Reshaping a nanobody against a CdiI immunity protein

A lysine projects from a helix of our target, and in the starting model three nanobody side chains gather around it: a leucine, a phenylalanine and an oppositely charged glutamate. The target is a CdiI immunity protein domain-containing protein from Paludifilum halophilum. All structures here are computed, and every effect on binding is a prediction drawn from them, not a measurement.

Target sequence: MCDQEKIKDEMFDFLASEFHQDIESPEEALQELIRESDYIVLDNTLKFIKKFLELKISQEEKSEFIKEHACIYFPAIGMTPLEWLKKIATDLEQSVKVKKAEEKGR

Starting nanobody: EVKLVESGGGLVQPGGSLRLSCAASGSFYLLNVVGWYRQTPGKQRDLVADISDGGSTNYGDSVKGRFTISRDNTKNTVYLQMNSLKPEDTAVYYCYGEFLSIETYWGQGTQVTVSS

The predicted pose of the binder on its target:
């Protein structure tokens, strides 16, 4: 199926561009993404992350994909690669809710 | 992975109070919705209360004003304070957690019995 490859391509682009070797930290990189993006961009990001998490491949395969393409030393942040990705997905979901409310609360 | 373990169930007299706890092992911070369902024999599980990671709460109609849900992210724990208990509150209470509509987690259940 080509769907898995498209999801992996989007995920690769996201990880390589946002969590590259020159970031200050994974948390700072995430917060900058949230600050610089409107909620539509963040919601689209969340959607493809969720599609990746729903792929019918093993948890180990997902974890190795993340480790290979994000420039993060996961032992230093106290999370496995998969735990980390799930964490940023929850942070993105919350940020989308907040930004939507700010735009509609007027 | 998240595992949910309930505690605090037991036998209590009508009008009494009971506090249920649900301790999460693993990555509790991933659960954007956590809460409690209850089930009597032969019935479907009914929502008692839930709470989102943003603090929004929902309650079943029959428990509004009597039960209070709270979550303590530093202790990875969800609480259900049950006041003014009635015999009809007798049920197995299940802790429940959800990750972004992708994964759902249930505890083993704890029996609450309200009887004289």
């Amino acid at each position: 199926m080509c769907d898995q490859e498209k999801i992996k391509d989007e995920m690769f682009d996201f990880l390589a561009s946002e969590f590259h070797q020159d970031i200050e930290s994974p948390e700072e990189a995430l917060q900058e993404l949230i600050r610089e993006s409107d909620y539509i961009v963040l919601d689209n990001t969340l959607k493809f992350i969720k599609k990746f998490l729903e792929l019918k491949i093993s948890q180990e395969e997902k974890s190795e994909f993340i480790k290979e393409h994000a420039c993060i030393y996961f032992p230093a942040i106290g999370m496995t690669p998969l735990e980390w990705l799930k964490k940023i997905a929850t942070d993105l979901e919350q940020s989308v809710k907040v930004k939507k409310a700010e735009e509609k609360g007027r | 992975e998240v595992k949910l373990v309930e505690s605090g169930g037991g036998l209590v007299q009508p009008g009494g109070s009971l506090r249920l706890s649900c301790a999460a092992s693993g990555s509790f911070y991933l659960l954007n919705v956590v809460g409690w369902y209850r089930q009597t024999p032969g019935k479907q599980r009914d929502l008692v209360a839930d709470i989102s990671d943003g603090g929004s709460t929902n309650y079943g109609d029959s428990v509004k004003g009597r039960f209070t849900i709270s979550r303590d992210n530093t202790k990875n724990t969800v609480y259900l304070q049950m006041n003014s208990l009635k015999p009809e509150d007798t049920a197995v209470y299940y802790c429940y957690g959800e990750f972004l509509s992708i994964e759902t987690y249930w505890g083993q259940g704890t029996q609450v019995t309200v009887s004289s």

Numbering runs sequentially along each chain, not by an antibody scheme, and that lysine is the target's Lys86. Every swap is in the nanobody's binding loops, CDR1, CDR2 and CDR3. Each mutant is made from, and compared with, the parent sequence, meaning the best design so far.

Can you tell me whether Glu103→Arg improves affinity? Result: No, predicted affinity drops sharply. In the parent, this CDR3 glutamate forms a salt bridge with the target's Lys86. The mutant cannot be placed reliably on the target, plausibly because arginine turns that attraction into repulsion.

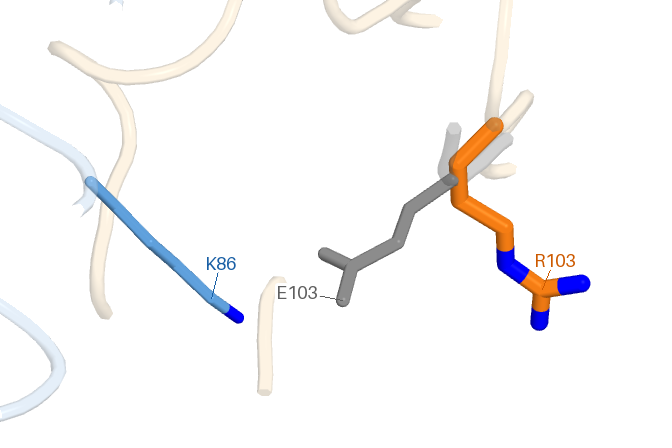
Glu103→Arg laid onto the parent's pose, with the old side chain gray, the new one orange and the target's Lys86 blue. These views use one predicted model apiece and draw its polar contacts as dashes; the text goes by what most predictions agree on, which may be fewer bonds.

Does Leu30→Phe + Asp53→Leu + Gly54→Val + Ile102→Leu leave binding better or worse? Result: Far worse, by prediction. In the parent, Leu30 of CDR1 rests against the target's Lys86 and Lys87, and Ile102 of CDR3 against its Lys50, Leu53 and Glu54. In CDR2, Asp53 sits near the target's like-charged Glu93, and Gly54 grazes its Gln94. The mutant has no dependable pose, and we cannot single out a culprit.

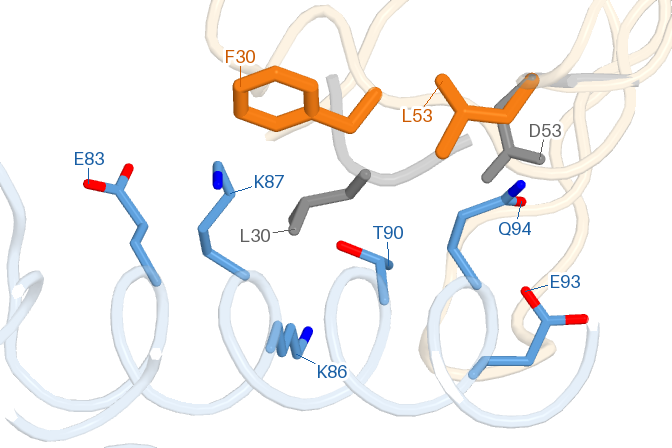
Leu30→Phe and Asp53→Leu on the parent's pose, near the target's Lys86, Lys87 and Glu93.

Is Leu100→Asp an upgrade? Result: No, a large predicted downgrade. This CDR3 leucine lies against the target's Ala89 and Glu93, while its backbone hydrogen-bonds to the target's Lys50. No convincing complex emerges with aspartate, which probably gives up nonpolar contact and brings negative charge too close to Glu93.

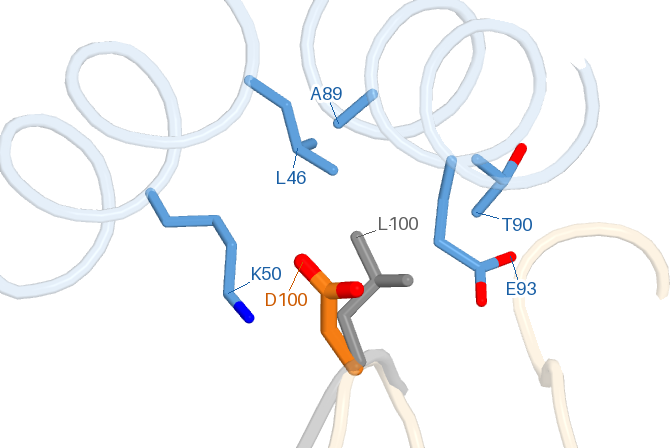
Leu100→Asp on the parent's pose, among the target's Lys50, Ala89 and Glu93.

Is the Phe99→Met mutant a poorer binder than the parent sequence? Result: Yes, it is predicted to be poorer. The CDR3 ring leans on the target's Leu53 and Lys86, whose long hydrocarbon stem can serve as a nonpolar surface. Methionine leaves the pose uncertain, suggesting that a greasy but flexible chain cannot replace a flat ring.

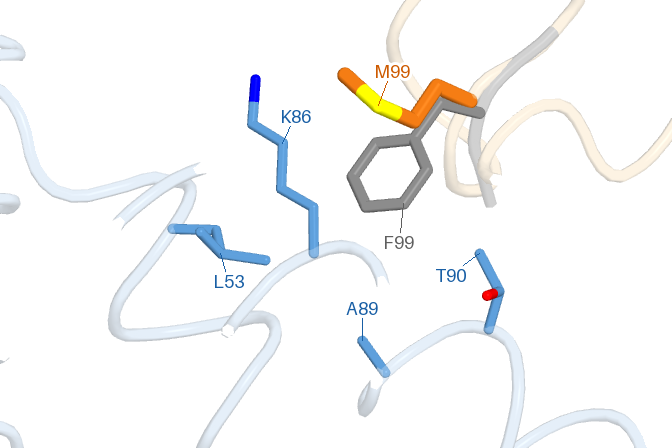
Phe99→Met on the parent's pose, beside the target's Leu53 and Lys86.

What is the expected effect of Gly54→Arg on binding? Result: Essentially none is expected. Where glycine only brushes the target's Gln94, arginine lies along it and makes a hydrogen bond. Perhaps that bond merely repays the cost of displacing water and ordering a long side chain.

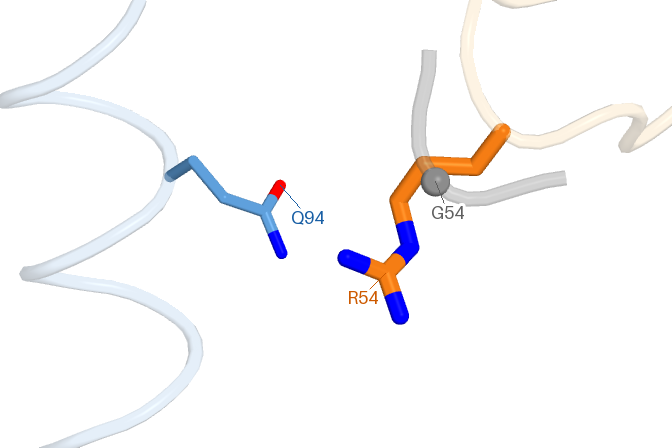
Gly54→Arg beside the target's Gln94.

How does Ser27→Ile + Leu30→Phe + Phe99→Ala + Leu100→Glu change affinity? Result: The prediction lowers it greatly. Ser27 of CDR1 only skims the target's Glu83, but the other swaps disturb the parent's contacts around the target's Leu53, Lys86 and Glu93. No trustworthy pose remains. Losing the ring and putting an acid at 100 both echo earlier setbacks, though their shares are unknown.

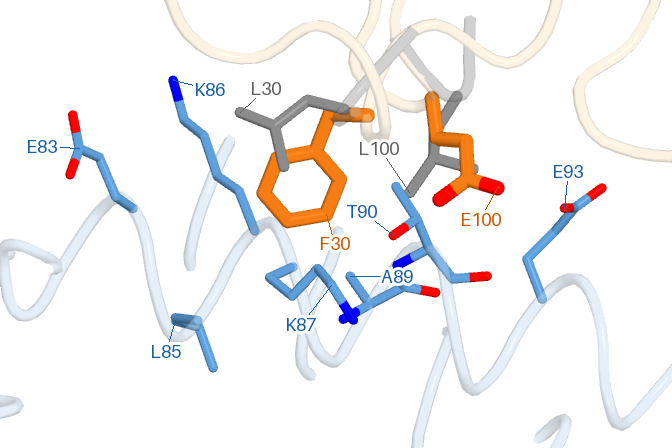
Leu100→Glu and Leu30→Phe on the parent's pose, near the target's Lys86, Lys87, Ala89 and Glu93.

Would you say Gly54→Tyr improves affinity? Result: No, predicted affinity holds about steady. Tyrosine reaches the target's Gln94 and Lys97, well beyond glycine's light touch. Like arginine, it adds contact without evident benefit, so this position seems peripheral.

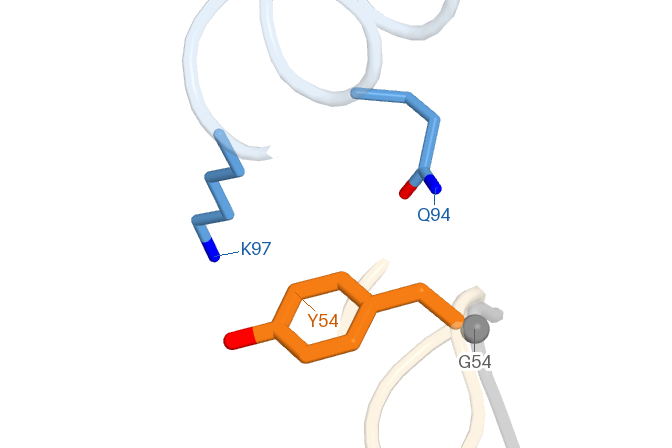
Gly54→Tyr against the target's Gln94 and Lys97.

Tell me whether Leu30→Ile leaves binding better or worse. Result: Better, in the model. Leucine rests on the target's Lys86 and Lys87, whereas isoleucine just grazes its Thr90. The neighbors gain, however: the nanobody's Phe28 now meets the target's Met79 and Glu83, and its Tyr29 meets Lys86. Isoleucine branches closer to the backbone and may reseat CDR1. This mutant becomes the parent sequence.

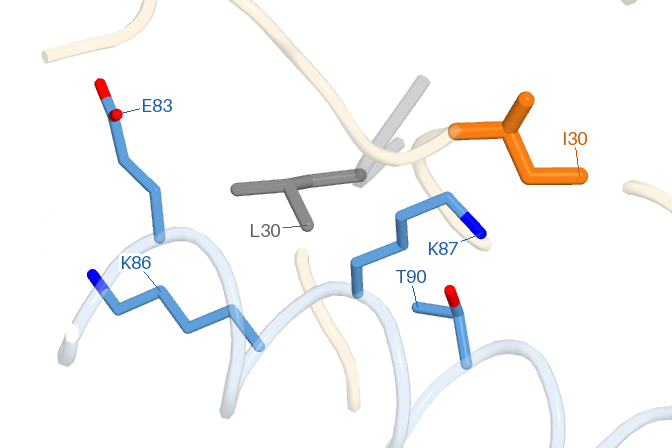
Leu30→Ile near the target's Glu83, Lys86, Lys87 and Thr90.

Is Ile102→Met an upgrade? Result: No, a predicted downgrade. In the current parent, isoleucine touches the target's Leu53 and Glu54. Methionine keeps these and also reaches the target's Lys50, so the contacts do not explain the loss.

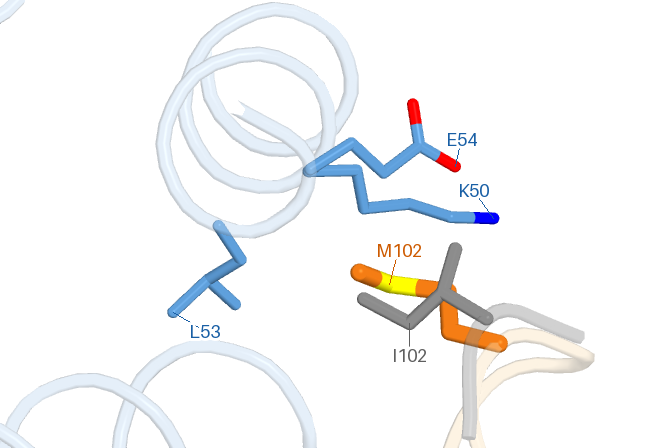
Ile102→Met beside the target's Lys50, Leu53 and Glu54.

Is the Asp53→Asn mutant a poorer binder? Result: No, it is modelled as a better one. The nanobody's aspartate has a salt bridge with the target's Lys97 but lies close to its Glu93. Neutral asparagine only brushes the target's Thr90 and Gln94, so relief from repulsion may outweigh the lost bridge.

CDR1 shifts too. Ser27 hydrogen-bonds to the target's Glu83, Tyr29 trades the target's Lys86 for Met79, Ile30 picks up Lys86, and Phe28 loses its contacts. We carry Asn53 forward alongside Ile30.

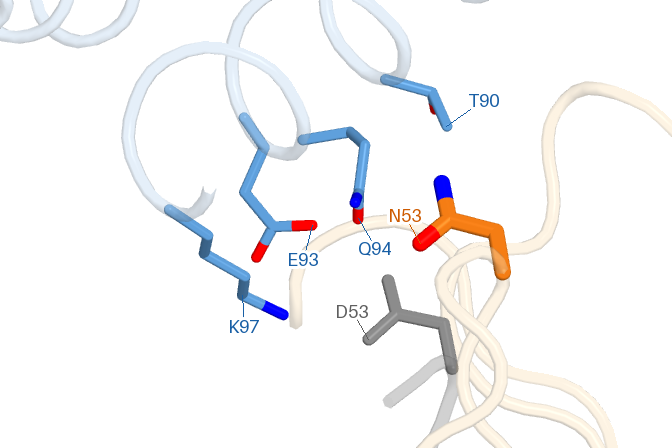
Asp53→Asn near the target's Thr90, Glu93, Gln94 and Lys97.

What should we expect of Ile30→Met + Phe99→His + Leu100→Ile + Ile102→Thr? Result: It is expected to diminish binding severely. These parent residues together cover the target's Lys50, Leu53, Glu54, Lys86, Ala89, Thr90 and Glu93, and the mutant finds no reliable placement. Histidine and threonine make a nonpolar patch more polar, which may contribute, but no swap is isolated.

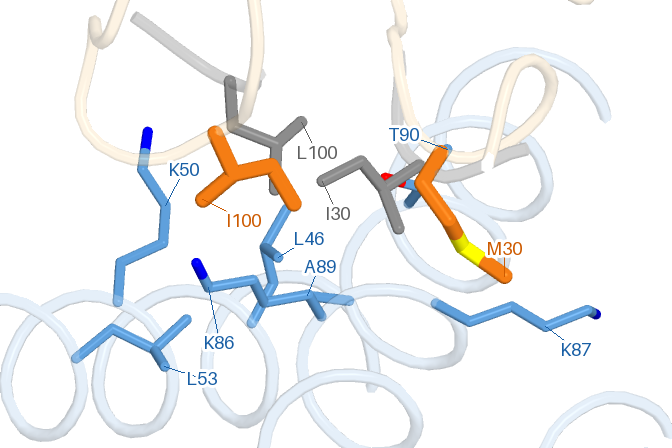
Leu100→Ile and Ile30→Met on the parent's pose, near the target's Lys50, Lys86, Ala89 and Thr90.

How does Asn53→Val change affinity? Result: It probably leaves predicted affinity unchanged. Valine settles against the target's Gln94, which asparagine only skims. The nanobody's Phe99 gains the target's Ala89, while its Asn32 loses a packing contact with Glu93. That both neutral residues do about equally well suggests that shedding the charge is what matters. Asn53 stays.

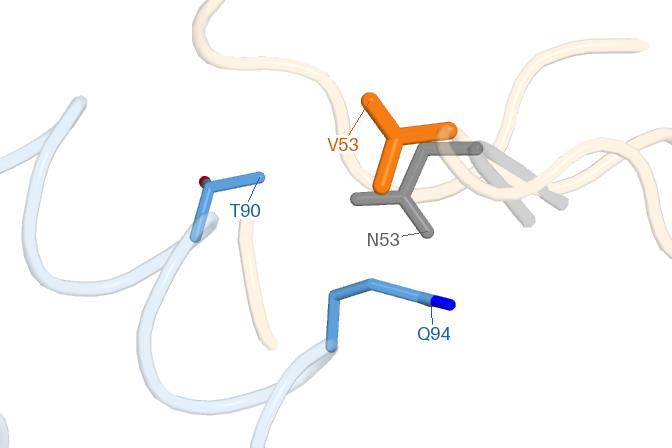
Asn53→Val beside the target's Thr90 and Gln94.

Can you tell me whether Phe99→Thr improves affinity? Result: No, computed affinity falls steeply. Small, polar threonine probably cannot span the target's Leu53 and Lys86 as the ring does, and the model offers no firm pose.

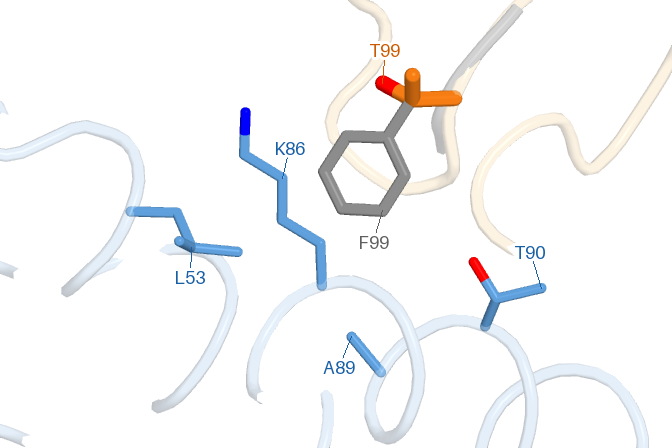
Phe99→Thr on the parent's pose, near the target's Leu53 and Lys86.

Does Ser27→Arg leave binding better or worse? Result: Worse, by prediction. Serine hydrogen-bonds to the target's Glu83. Arginine lies against that glutamate, forms a salt bridge with it and hydrogen-bonds to the backbone of the target's Gly78. These contacts look attractive and do not account for the decline.

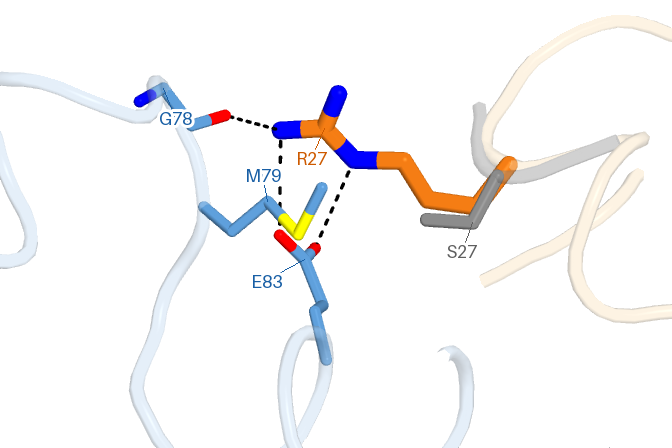
Ser27→Arg near the target's Gly78, Met79 and Glu83.

Is Phe28→Leu + Tyr29→Ala + Ser101→Asp + Ile102→Met an upgrade? Result: Yes, a predicted upgrade. In CDR3, Asp101 forms a salt bridge with the target's Lys50, where serine has no lasting contact. Met102 keeps the target's Lys50 and Glu54 but leaves its Leu53. In CDR1, neither residue at 28 holds the target, and Ala29 keeps the target's Lys87 while giving up Met79.

Elsewhere, the nanobody's Ile30 gains the target's Glu83, and Phe99 gains Ala89. Ser27 loses its hydrogen bond, Leu100 its backbone bond, and Asn32 its packing against the target's Glu93. The new salt bridge is a tempting explanation, but it is never tested separately, and Met102 alone fares worse in an earlier parent. All four swaps pass into the parent sequence.

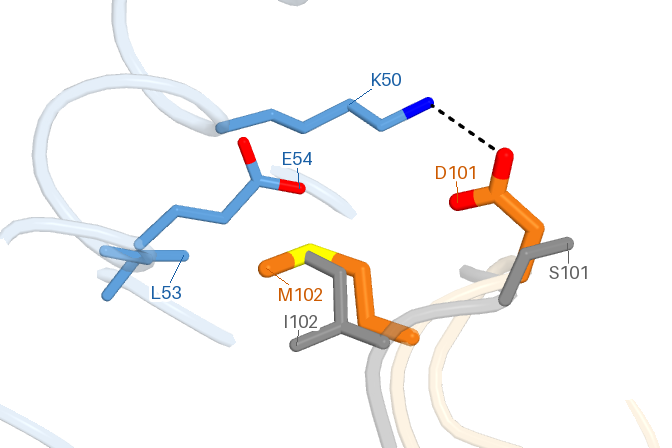
Ile102→Met and Ser101→Asp beside the target's Lys50, Leu53 and Glu54.

Is the Ile30→Glu + Asn32→His + Asn53→Ser + Phe99→Asp mutant a poorer binder? Result: Yes, far poorer in the prediction, with no settled pose. Acids replace the nonpolar residues flanking the target's Lys86, one of them next to its Glu83. The swaps also remove Asn32, the CDR1 residue hydrogen-bonded to the target's Glu93, and alter the lightly engaged position 53. Lost packing and repulsion could both contribute.

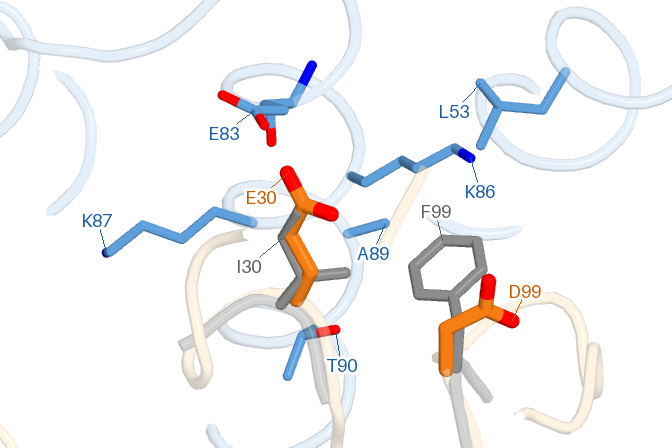
Ile30→Glu and Phe99→Asp on the parent's pose, near the target's Leu53, Glu83 and Lys86.

What is the expected effect of Met102→Asn? Result: It is expected to weaken binding greatly. Methionine lies along the target's Lys50 and Glu54, whereas the asparagine mutant cannot be positioned with confidence. A short polar side chain probably covers their hydrocarbon stems poorly.

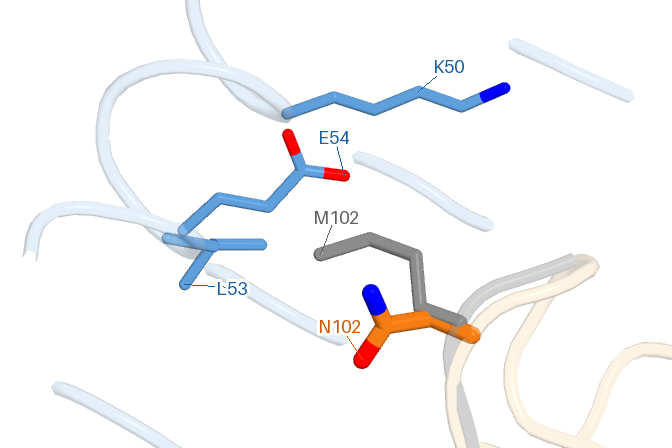
Met102→Asn on the parent's pose, beside the target's Lys50, Leu53 and Glu54.

How does Ser27→Met + Asn32→Gln + Phe99→Trp + Asp101→Glu change affinity? Result: The prediction lowers it substantially. Trp99 retains the target's Leu53 and Lys86 and hydrogen-bonds to Thr90 and the Lys86 backbone, while Leu100 takes over the contact with the target's Ala89. Met27 rests on the target's Met79, which serine only brushes. Yet Gln32 loses the hydrogen bond to the target's Glu93, and Glu101 loses the bridge to its Lys50. The longer polar side chains may overshoot their partners, although we cannot apportion the loss.

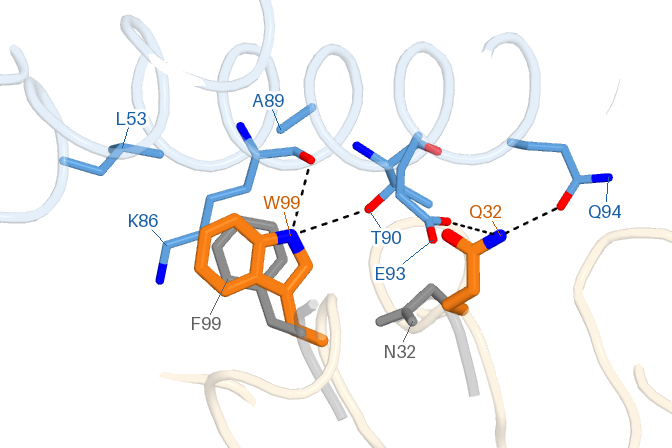
Phe99→Trp and Asn32→Gln near the target's Leu53, Lys86, Thr90 and Glu93.

The best design overall carries Phe28→Leu + Tyr29→Ala + Leu30→Ile + Asp53→Asn + Ser101→Asp + Ile102→Met. Its predicted binding is far better than the starting nanobody's, and its modelled interface is moderately confident.

Final nanobody: EVKLVESGGGLVQPGGSLRLSCAASGSLAILNVVGWYRQTPGKQRDLVADISNGGSTNYGDSVKGRFTISRDNTKNTVYLQMNSLKPEDTAVYYCYGEFLDMETYWGQGTQVTVSS

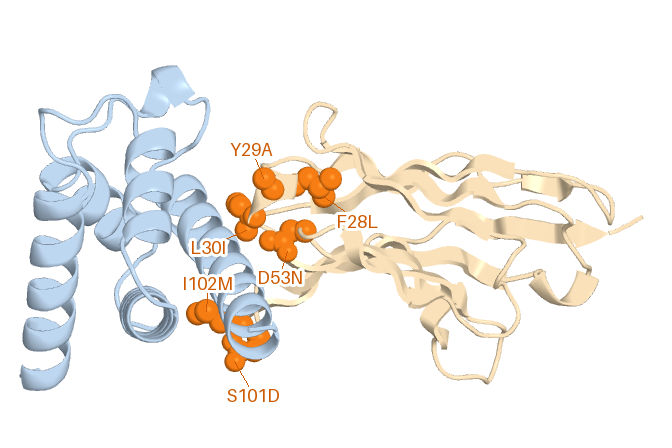
The whole final complex, with the target pale blue, the nanobody pale orange and side chains that differ from the start as orange spheres.

So what does this target want? The predictions favor a nonpolar CDR3 bordered by acids. They favor phenylalanine at 99 against the target's Leu53, Lys86 and Ala89, leucine at 100 against its Lys50 and Glu93, and a sizeable nonpolar residue, isoleucine or methionine depending on context, at 102. Glu103 pairs with the target's Lys86 and Asp101 with its Lys50, though Asp101 is supported only as part of a group.

In the other loops, the predictions favor isoleucine at 30 and a neutral residue at 53, and the best design keeps Asn32 bonded to the target's Glu93. Position 54 tolerates bulk without evident reward. The predictions argue against arginine at 103 or 27, aspartate at 100, asparagine at 102, and trading the ring at 99 for a smaller or more flexible side chain.